The target is a peptidase M15B domain-containing protein from a Verrucomicrobiota bacterium.

Target sequence, possibly a single domain: MSQAKYDERTEQHIASLQPDFADRVRQWLAECRQQGLNPYIHFGSRSIEEQRKLRQKFLAGGPKAVDPERSYHCYGRAFDWVNITDADGGDAGLAWDDDKTYAKGTHIGAQFQIVGIGSGDNDHLQDARFGTFADLPRSEFGSFPA

Starting antibody Fv, numbered sequentially along each chain: VH: QVQLQQSGAELVRPGTSVKISCKASGYDFILRQMGWVKQRPGHGLEWIGDILPLKDNTNYNEKFKGKATLTADTSSSTAYMQLSSLTSEDSAVYFCATGNPLGSYWGQGTTLTVSS VL: DIQMTQSSSSFSVSLGDRTTITCKASEDIFPSVAWFQQKPGNAPRLLISGASRLQTGVPSRFSGSGSGKDYTLSITSLQTEDVATYYCQQQFLSPLTFGGGTKLEIK

This is the structural model for those sequences.
């Protein structure tokens, strides 16, 4: 995949977020680039139905997943990212296993009220303005741009 | 409100194992990292390790590899730390901690005494 | 594992004075440092995260700074309630190791 294609997908995922959070994510992205990172945002908002399917798989013995009401992705308040090291290198050009790079992105996020959930889900960042799922506005549940 | 409630004090013999629990409430347990900390009397804090229940991902301080085992039970929102092959050096207060930033919330501590 | 070193184990300082506590990392931790206060019989209390970000409810006389491997916690206009042990912790890479602690006493 080319740098232009990564940029297109990154913008699509940012555009799916709540507008105020999307603005802070763009600031985070710009600051990451200023500091020598090249983030690719590979996921943004998730529909209630998509999260419900993940939850059903978990209840049937699959990978752990929370109820949709507890997922910041379902409110347009979370995104997943990975650093591009070689835009022409396909999956091998993405730093999926680079803990230091993820830690840098998370640290940069603090300036823009963006926070991670800990090692083990390093690519996930979410809106720090909401400390728990209970603080998320109900009106945003399943209701986010495109 | 976030609360971490730890199991009670333990008095055990050398060579045995113990399992200390930390029950979480007021947040989604699966989506937040839990850390464990040791403090011997008159000594500093030592980070034992951490677990993210979502992925069962664990990281251990090298000093505690083979000594401590961290697990999480999502059905009960409870984190566990098992300490094996106990010696007098394991006598300490043990804390669980969580939050963003990590360390914003702490359990009350569990005193472990290893005595012959 | 990343090691954190607090070279001073204790200080005695006068009320109202400024003091600093230092912490050195074994590698660059990209200012991912937390500072904790602990009084006997209590769990630690988080004061500062990200090297300089003061936590809610922490008095403004506390501040933090540093970059790379070298970090400081500063306390201005020292008060009696500041008698405690202070720990740095790197929060850059798991496991999140602590420094050895610095006990602060008032003359």
């Amino acid at each position: 995949m080319s740098q232009a294609k990564y940029d297109e997908r990154t913008e699509q995922h940012i555009a799916s977020l709540q507008p105020d959070f999307a603005d802070r994510v763009r600031q985070w992205l710009a600051e990451c680039r200023q500091q020598g990172l090249n983030p690719y945002i590979h996921f943004g908002s998730r529909s209630i139905e998509e999260q419900r399917k993940l939850r059903q798989k978990f209840l049937a013995g699959g990978p752990k997943a929370v109820d949709p009401e507890r997922s910041y992705h379902c409110y347009g308040r979370a995104f997943d990212w990975v650093n591009i090291t070689d835009a022409d290198g396909g999956d091998a050009g993405l730093a999926w296993d680079d803990d230091k790079t993820y830690a840098k992105g998370t640290h940069i996020g603090a300036q823009f009220q963006i926070v991670g959930i800990g090692s083990g889900d390093n690519d996930h960042l979410q809106d720090a303005r909401f400390g728990t799922f209970a603080d998320l506005p109900r009106s945003e549940f399943g209701s986010f741009p495109a | 409100q976030v609360q971490l409630q730890q199991s009670g004090a333990e008095l055990v013999r050398p060579g045995t194992s113990v399992k200390i629990s930390c029950k979480a409430s007021g947040y989604d347990f699966i989506l937040r990292q839990m850390g464990w900390v040791k403090q011997r009397p008159g000594h500093g804090l030592e980070w034992i390790g951490d677990i993210l229940p979502l992925k069962d991902n664990t990281n251990y301080n090298e000093k505690f590899k083979g000594k401590a085992t961290l697990t999480a039970d999502t059905s009960s929102s409870t984190a566990y730390m098992q300490l094996s092959s106990l010696t007098s050096e394991d006598s300490a207060v043990y804390f669980c901690a969580t939050g963003n930033p990590l360390g914003s919330y702490w359990g009350q501590g569990t005193t472990l005494t290893v005595s012959s | 594992d990343i090691q954190m070193t607090q070279s001073s184990s204790s200080f005695s300082v006068s009320l109202g004075d400024r003091t600093t506590i230092t912490c050195k990392a074994s590698e660059d931790i990209f200012p991912s440092v937390a500072w904790f206060q602990q009084k006997p019989g209590n769990a630690p209390r988080l004061l500062i995260s990200g090297a300089s970000r003061l936590q809610t409810g922490v008095p403004s006389r506390f501040s933090g700074s540093g970059s790379g491997k070298d970090y400081t916690l500063s306390i201005t206009s020292l008060q009696t309630e500041d008698v405690a042990t202070y720990y740095c912790q790197q929060q850059f890479l798991s496991p999140l190791t602590f420094g050895g602690g610095t006990k602060l006493e008032i003359k």

All structures and effects described here came from computational prediction, and none was confirmed by experiment.

## Variant 1: heavy-chain 30 and 34

Consider heavy-chain p.Ile30Leu/p.Met34Leu. Ile30, in CDR-H1, lay against the target's Lys64 and Val66, while Met34 had no consistent target contact. The pair improved predicted binding and became the current lead.

Leu30 kept only Val66, Leu34 stayed out of the interface, and heavy-chain framework residue Thr74 gained a hydrogen bond to Lys64. The loop may have settled more favorably around that lysine, though neither change could be credited alone.

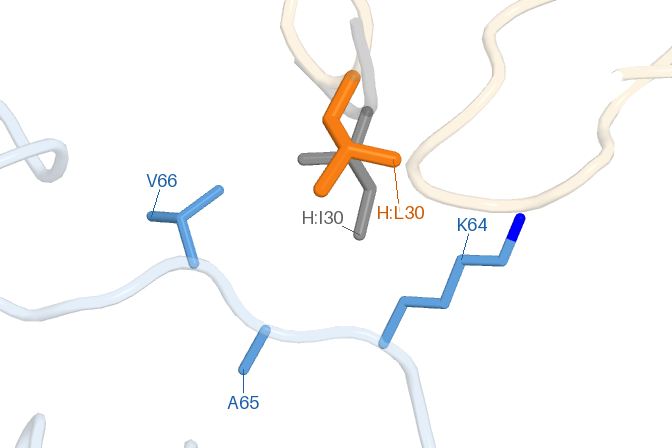
Heavy-chain p.Ile30Leu is shown with the old side chain in gray, the new in orange, and target Lys64, Ala65 and Val66 in blue. These views use one predicted model apiece and draw its polar contacts as dashes; the text follows the consensus of the predictions, so the two can differ.

## Variant 2: heavy-chain 28 and light-chain 32

Heavy-chain p.Asp28Glu came with light-chain p.Ser32Ala. In the current lead, Asp28 rested on the target's Phe133 and hydrogen-bonded to its backbone, and Ser32 hydrogen-bonded to target His107. With both introduced, the predicted complex was tighter, and they were carried forward.

Glu28 formed a salt bridge with Arg70 and packed against Val66, Arg70 and Phe133, whereas Ala32 only grazed His107. Glutamate's extra methylene plausibly suited this mix of charge and nonpolar surface, but its effect was not isolated.

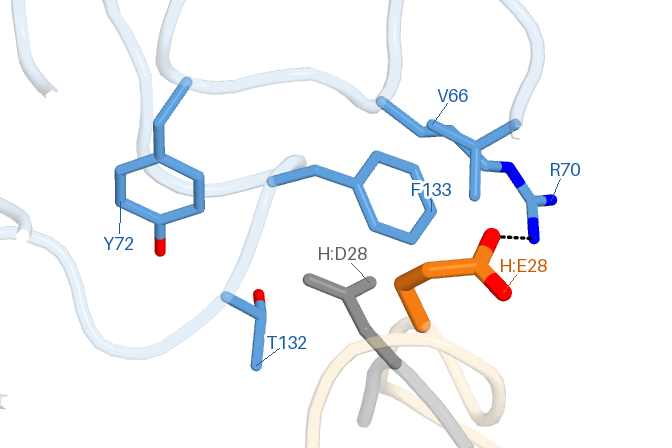
Heavy-chain p.Asp28Glu is shown with target Val66, Arg70 and Phe133.

## Variant 3: heavy-chain 27

Heavy-chain p.Tyr27Ser removed a CDR-H1 ring that just brushed the target's Thr132 and Phe133. It was worth a look, because it severely impaired predicted binding, and it was dropped.

Ser27 did contact Phe133, but neighboring Glu28 shifted toward Thr132 and lost Val66 and Arg70, salt bridge included. The tyrosine probably supported the loop shape that aimed Glu28 at its partners.

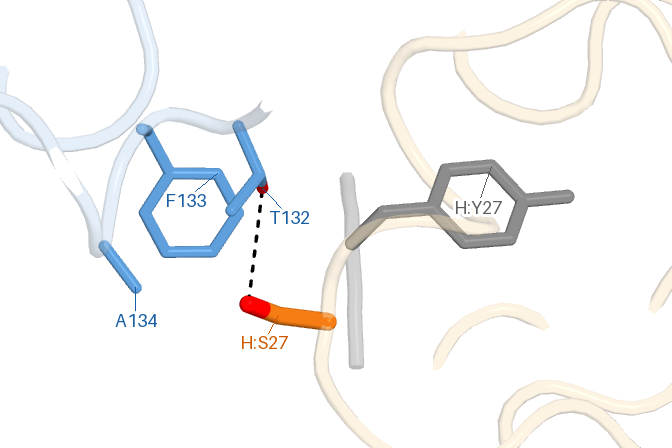
Heavy-chain p.Tyr27Ser is shown with target Thr132, Phe133 and Ala134.

## Variant 4: heavy-chain 28 and 100

Heavy-chain p.Glu28Tyr/p.Asn100Leu replaced the partner of target Arg70 and a CDR-H3 residue resting on target Val115. The computed verdict was strongly destabilizing for binding, and the current lead stood.

The antibody could not be placed reliably, so there were no new contacts to read. Tyrosine cannot form the salt bridge, which offered one explanation, but Leu100 may have contributed too.

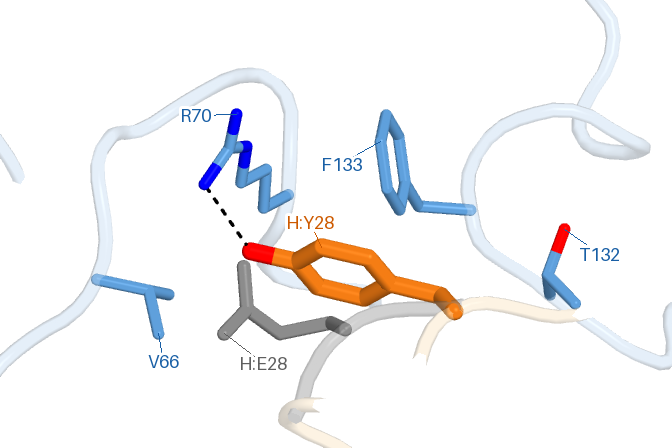
Heavy-chain p.Glu28Tyr is shown with target Val66, Arg70, Thr132 and Phe133.

## Variant 5: heavy-chain 56 and light-chain 30

Consider heavy-chain p.Asp56Asn with light-chain p.Phe30Ile. Asp56, in CDR-H2, formed a salt bridge with the target's Lys64. Phe30, in CDR-L1, covered target Gln35, Lys104, His107 and Ile108 and made a backbone hydrogen bond to His107. The pair worsened predicted binding and was set aside.

Asn56 offered Lys64 only a neutral hydrogen bond, and Ile30 packed against just Lys104 and His107. Light-chain Pro31 and Arg53 picked up contacts, but apparently too little to offset the lost charge, the lost ring, or both.

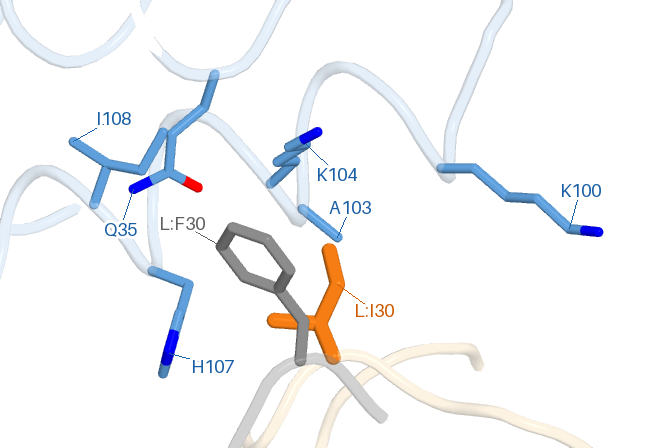
Light-chain p.Phe30Ile is shown with target Gln35, Lys104, His107 and Ile108.

## Variant 6: heavy-chain 26 and 28

Heavy-chain p.Gly26Ala/p.Glu28Gly altered a glycine that skimmed the target's Thr132 and the glutamate spanning Val66, Arg70 and Phe133. When these were introduced, the modelled complex was much weaker, and neither was kept.

Neither new residue held a target contact, and heavy-chain Leu30 and Leu31 both came off Val66. Removing the salt bridge while moving a flexible glycine along the backbone probably loosened CDR-H1 as a whole.

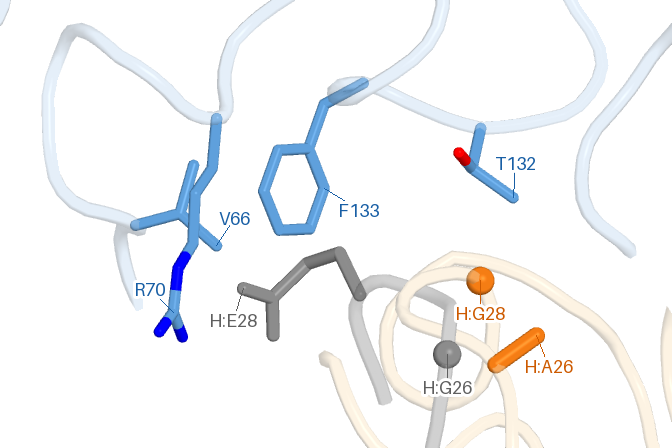
Heavy-chain p.Gly26Ala/p.Glu28Gly is shown with target Val66, Arg70, Thr132 and Phe133.

## Variant 7: heavy-chain 54

Heavy-chain p.Leu54Glu put an acid where a CDR-H2 leucine had lain against the target's Lys64. This one deserved attention because it sharply impaired predicted binding by itself. The current lead was retained.

No trustworthy binding arrangement emerged. An acid beside a lysine looks attractive, but leucine probably served by covering the lysine's hydrocarbon stem. Heavy-chain Asp56 already paired with the charge, and target Asp121 lay close enough that it might repel another carboxylate.

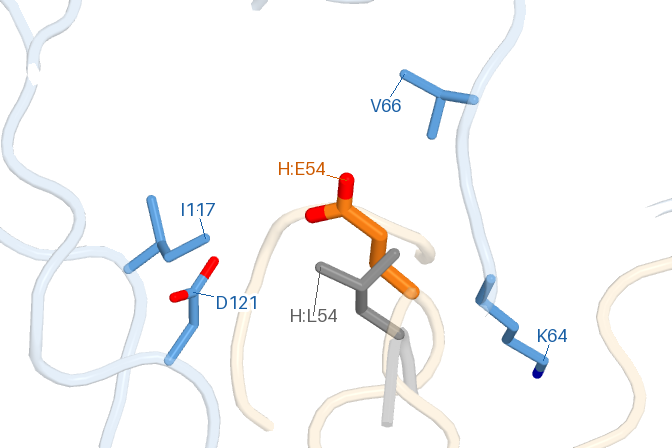
Heavy-chain p.Leu54Glu is shown with target Lys64, Val66, Ile117 and Asp121.

## Variant 8: light-chain 31 and 32

Light-chain p.Pro31His/p.Ala32Gln enlarged two CDR-L1 residues that only lightly touched the target's His107. The prediction judged the pair heavily destabilizing for binding, and it went no further.

Gln32 hydrogen-bonded to His107, while His31 remained marginal. Across the interface, heavy-chain Gln33 lost its backbone-to-backbone hydrogen bond with target Ile117, and the bonds around Ser119 and Gly120 rearranged. The added bulk may have nudged the antibody out of register, at a cost the new hydrogen bonds did not repay.

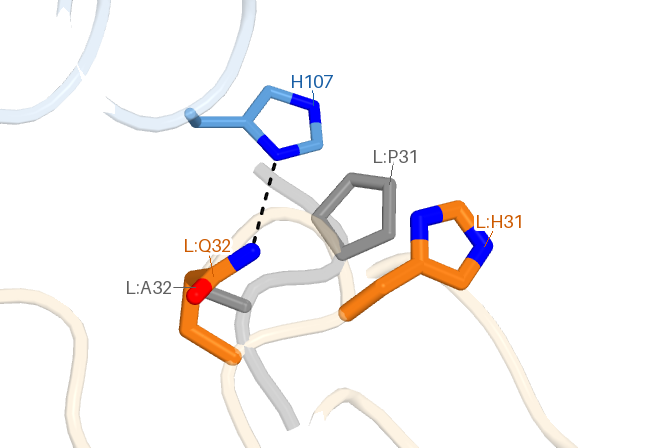
Light-chain p.Pro31His/p.Ala32Gln is shown with target His107.

## Variant 9: heavy-chain 32 and light-chain 30

Take heavy-chain p.Arg32Thr with light-chain p.Phe30Glu. Arg32 made only glancing contact with the target's Ile117, while Phe30 spread over Gln35, Lys104, His107 and Ile108. Together the changes greatly worsened predicted binding and were discarded.

The position of the antibody became uncertain. Glutamate was presumably a poor substitute for a broad ring, even with Lys104 nearby, although the loss of Arg32 could also have mattered.

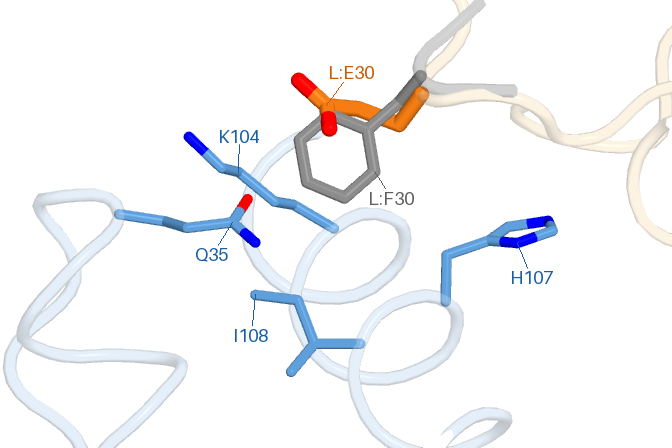
Light-chain p.Phe30Glu is shown with target Gln35, Lys104, His107 and Ile108.

## Variant 10: heavy-chain 32 and 100

Heavy-chain p.Arg32Pro/p.Asn100Arg changed the arginine at the edge of target Ile117 and the asparagine against target Val115. With these in place, the predicted complex was far weaker, leaving the current lead unchanged.

The modelling gave no dependable complex to inspect. Proline could have distorted the backbone just before heavy-chain Gln33, which bonded to Ile117, and a long, charged arginine may have fitted poorly against Val115.

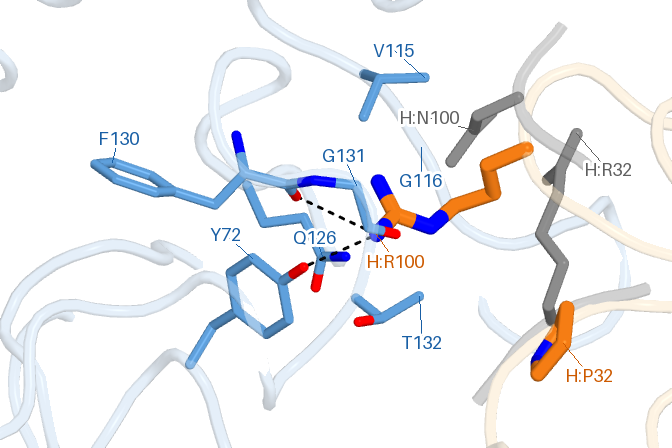
Heavy-chain p.Arg32Pro/p.Asn100Arg is shown with target Val115, Gly116, Phe130 and Gly131.

## Variant 11: heavy-chain 52

Heavy-chain p.Leu52Pro replaced a CDR-H2 leucine lying along the target's Ile117, Ser119, Gly120 and Asp121. It was instructive because it impaired predicted binding on its own, and it was not adopted.

Pro52 made no lasting contact, and the antibody shifted. Some new contacts formed, but three heavy-chain links broke: Gln33 to Ile117, Pro53 to Lys64, and the Lys55 salt bridge to Asp121. Leucine probably seated this target loop, a job for which proline was too short and constrained.

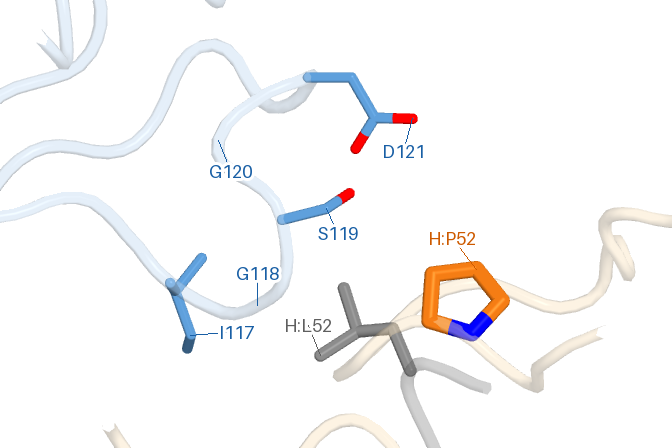
Heavy-chain p.Leu52Pro is shown with the target loop from Ile117 to Asp121.

## Variant 12: light-chain 31

Light-chain p.Pro31Tyr placed a ring where proline had scarcely reached the target's His107. The computed verdict was essentially neutral for binding, so the current lead kept its proline.

Tyr31 packed against His107, yet the added contact brought no evident benefit. This position seemed to have room for bulk, which cast some suspicion on Gln32 in the earlier light-chain pair, although histidine alone was never tested.

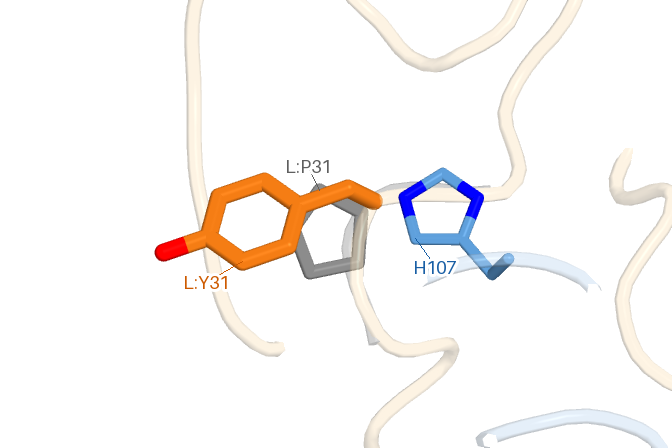
Light-chain p.Pro31Tyr is shown with target His107.

## Variant 13: heavy-chain 52 and light-chain 92

Consider heavy-chain p.Leu52Gln with light-chain p.Phe92Gln. Leu52 lined the target's Ile117 to Asp121 loop, and Phe92, in CDR-L3, lay across target Lys100, Ala103 and Lys104. The combination made predicted binding much worse and was rejected.

Gln52 hydrogen-bonded to the Ile117 backbone and contacted Gly118 and Ser119, while Gln92 hardly reached Lys100 and Ala103. The new polar bonding apparently could not make up for the nonpolar packing surrendered at one or both sites.

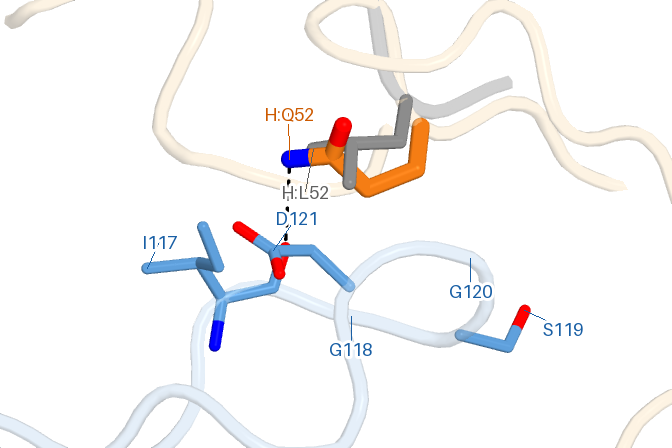
Heavy-chain p.Leu52Gln is shown with target Ile117, Gly118, Ser119, Gly120 and Asp121.

## Variant 14: heavy-chain 54 and 56

Heavy-chain p.Leu54Asp/p.Asp56Met swapped the nonpolar and acidic roles of two residues contacting the target's Lys64, Leu54 by packing and Asp56 by a salt bridge. Once they were exchanged, the modelled complex was far weaker, and the current lead stayed.

No convincing placement was found. As with Glu54, an acid seemed ill suited to this position, and here the established salt bridge partner was gone too.

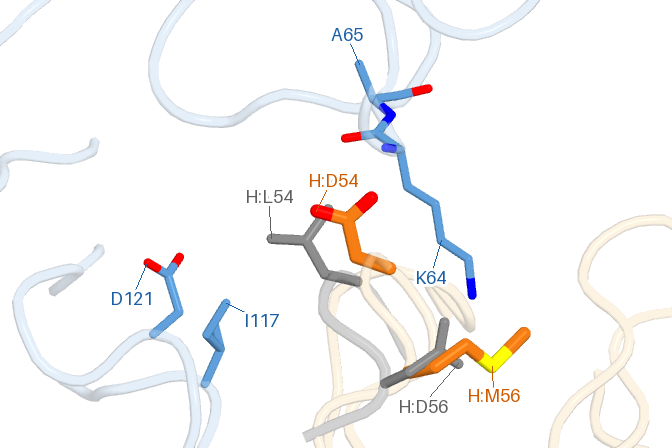
Heavy-chain p.Leu54Asp/p.Asp56Met is laid onto the earlier design's pose, with target Lys64, Ala65, Ile117 and Asp121.

## Variant 15: heavy-chain 57 and light-chain 92

Heavy-chain p.Asn57Val accompanied light-chain p.Phe92Leu. Asn57 hydrogen-bonded to the backbone of target Ser119 and touched Gly120, while Phe92 covered Lys100, Ala103 and Lys104. The pair merited a look because it badly impaired predicted binding. It was left behind.

Val57 kept Gly120 but lacked the hydrogen bond. Leu92 kept Lys100 and Ala103, yet both it and light-chain Phe30 lost Lys104. Hydrophobicity alone may have been insufficient at position 92, though the missing asparagine could equally explain the decline.

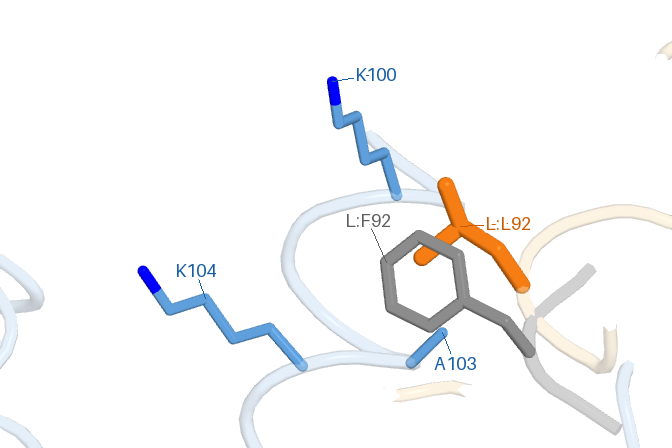
Light-chain p.Phe92Leu is shown with target Lys100, Ala103 and Lys104.

## Variant 16: heavy-chain 99

Heavy-chain p.Gly99Tyr added a large side chain at a CDR-H3 position with no persistent target contact. The predicted verdict was stabilizing for binding, and this variant became the current lead.

Tyr99 made no regular contact either. Instead, heavy-chain Pro101 gained packing against target Thr106 and His107, and heavy-chain Asn57 against Ser119. Glu28 gave up its packing on Arg70 but kept the salt bridge. Tyrosine probably acted indirectly, shaping or stiffening CDR-H3 so that neighboring residues met the target.

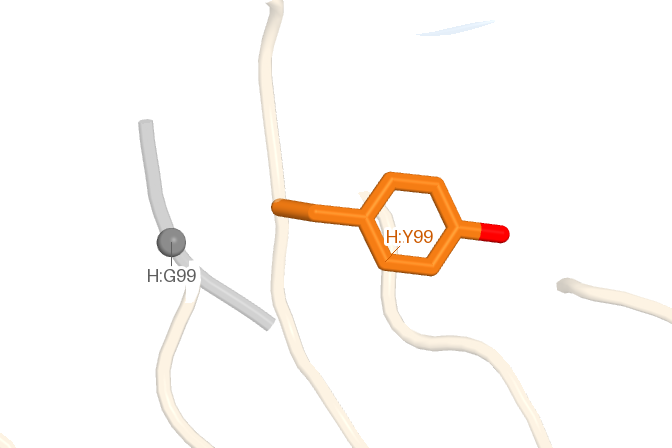
Heavy-chain p.Gly99Tyr is shown with the old binder laid onto the new pose and no target residue close enough to draw.

## The resulting design and the target's preferences

The best design combined heavy-chain p.Asp28Glu/p.Ile30Leu/p.Met34Leu/p.Gly99Tyr with light-chain p.Ser32Ala. Its predicted binding was far better than that of the starting antibody, and its interface was modelled with confidence.

Final sequence: VH: QVQLQQSGAELVRPGTSVKISCKASGYEFLLRQLGWVKQRPGHGLEWIGDILPLKDNTNYNEKFKGKATLTADTSSSTAYMQLSSLTSEDSAVYFCATYNPLGSYWGQGTTLTVSS VL: DIQMTQSSSSFSVSLGDRTTITCKASEDIFPAVAWFQQKPGNAPRLLISGASRLQTGVPSRFSGSGSGKDYTLSITSLQTEDVATYYCQQQFLSPLTFGGGTKLEIK

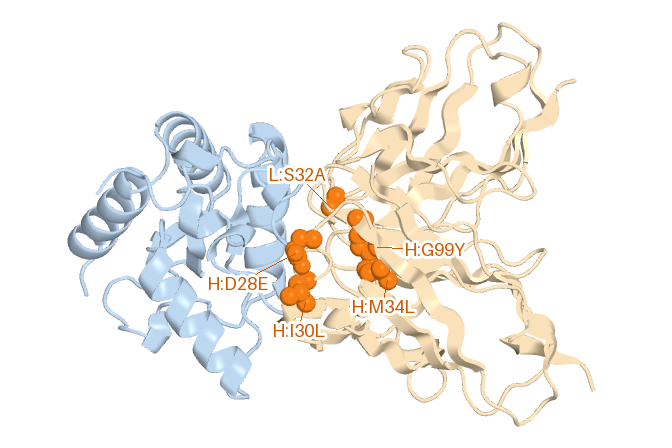
The whole final complex is shown with the target in pale blue, the binder in pale orange, and side chains that differ from the start as orange spheres.

On the heavy chain, the predictions favored three charge pairs: Glu28 with target Arg70, Asp56 with Lys64, and Lys55 with Asp121. Between them they favored nonpolar packing, with leucines 30 and 31 on Val66, Leu54 on Lys64, and Leu52 along the Ile117 to Asp121 loop. That loop was also held by the backbone of heavy-chain Gln33 and by asparagines 57 and 59. Tyrosines 27 and 99 appeared to help by supporting their own loops.

On the light chain, the predictions favored phenylalanines at 30 and 92 against the target's helical surface from Lys100 to Ile108, with a small residue at 32 beside His107. Position 31 tolerated proline or tyrosine. These preferences were less certain at 30, 32 and 92, which were only changed in pairs.

The clearest things to avoid, each predicted from a single change, were serine at heavy-chain 27, proline at 52 and glutamate at 54. Paired changes also argued against removing the acids at heavy-chain 28 and 56, replacing heavy-chain Arg32, Asn57 or Asn100, or trading nonpolar packing for an extra hydrogen bond.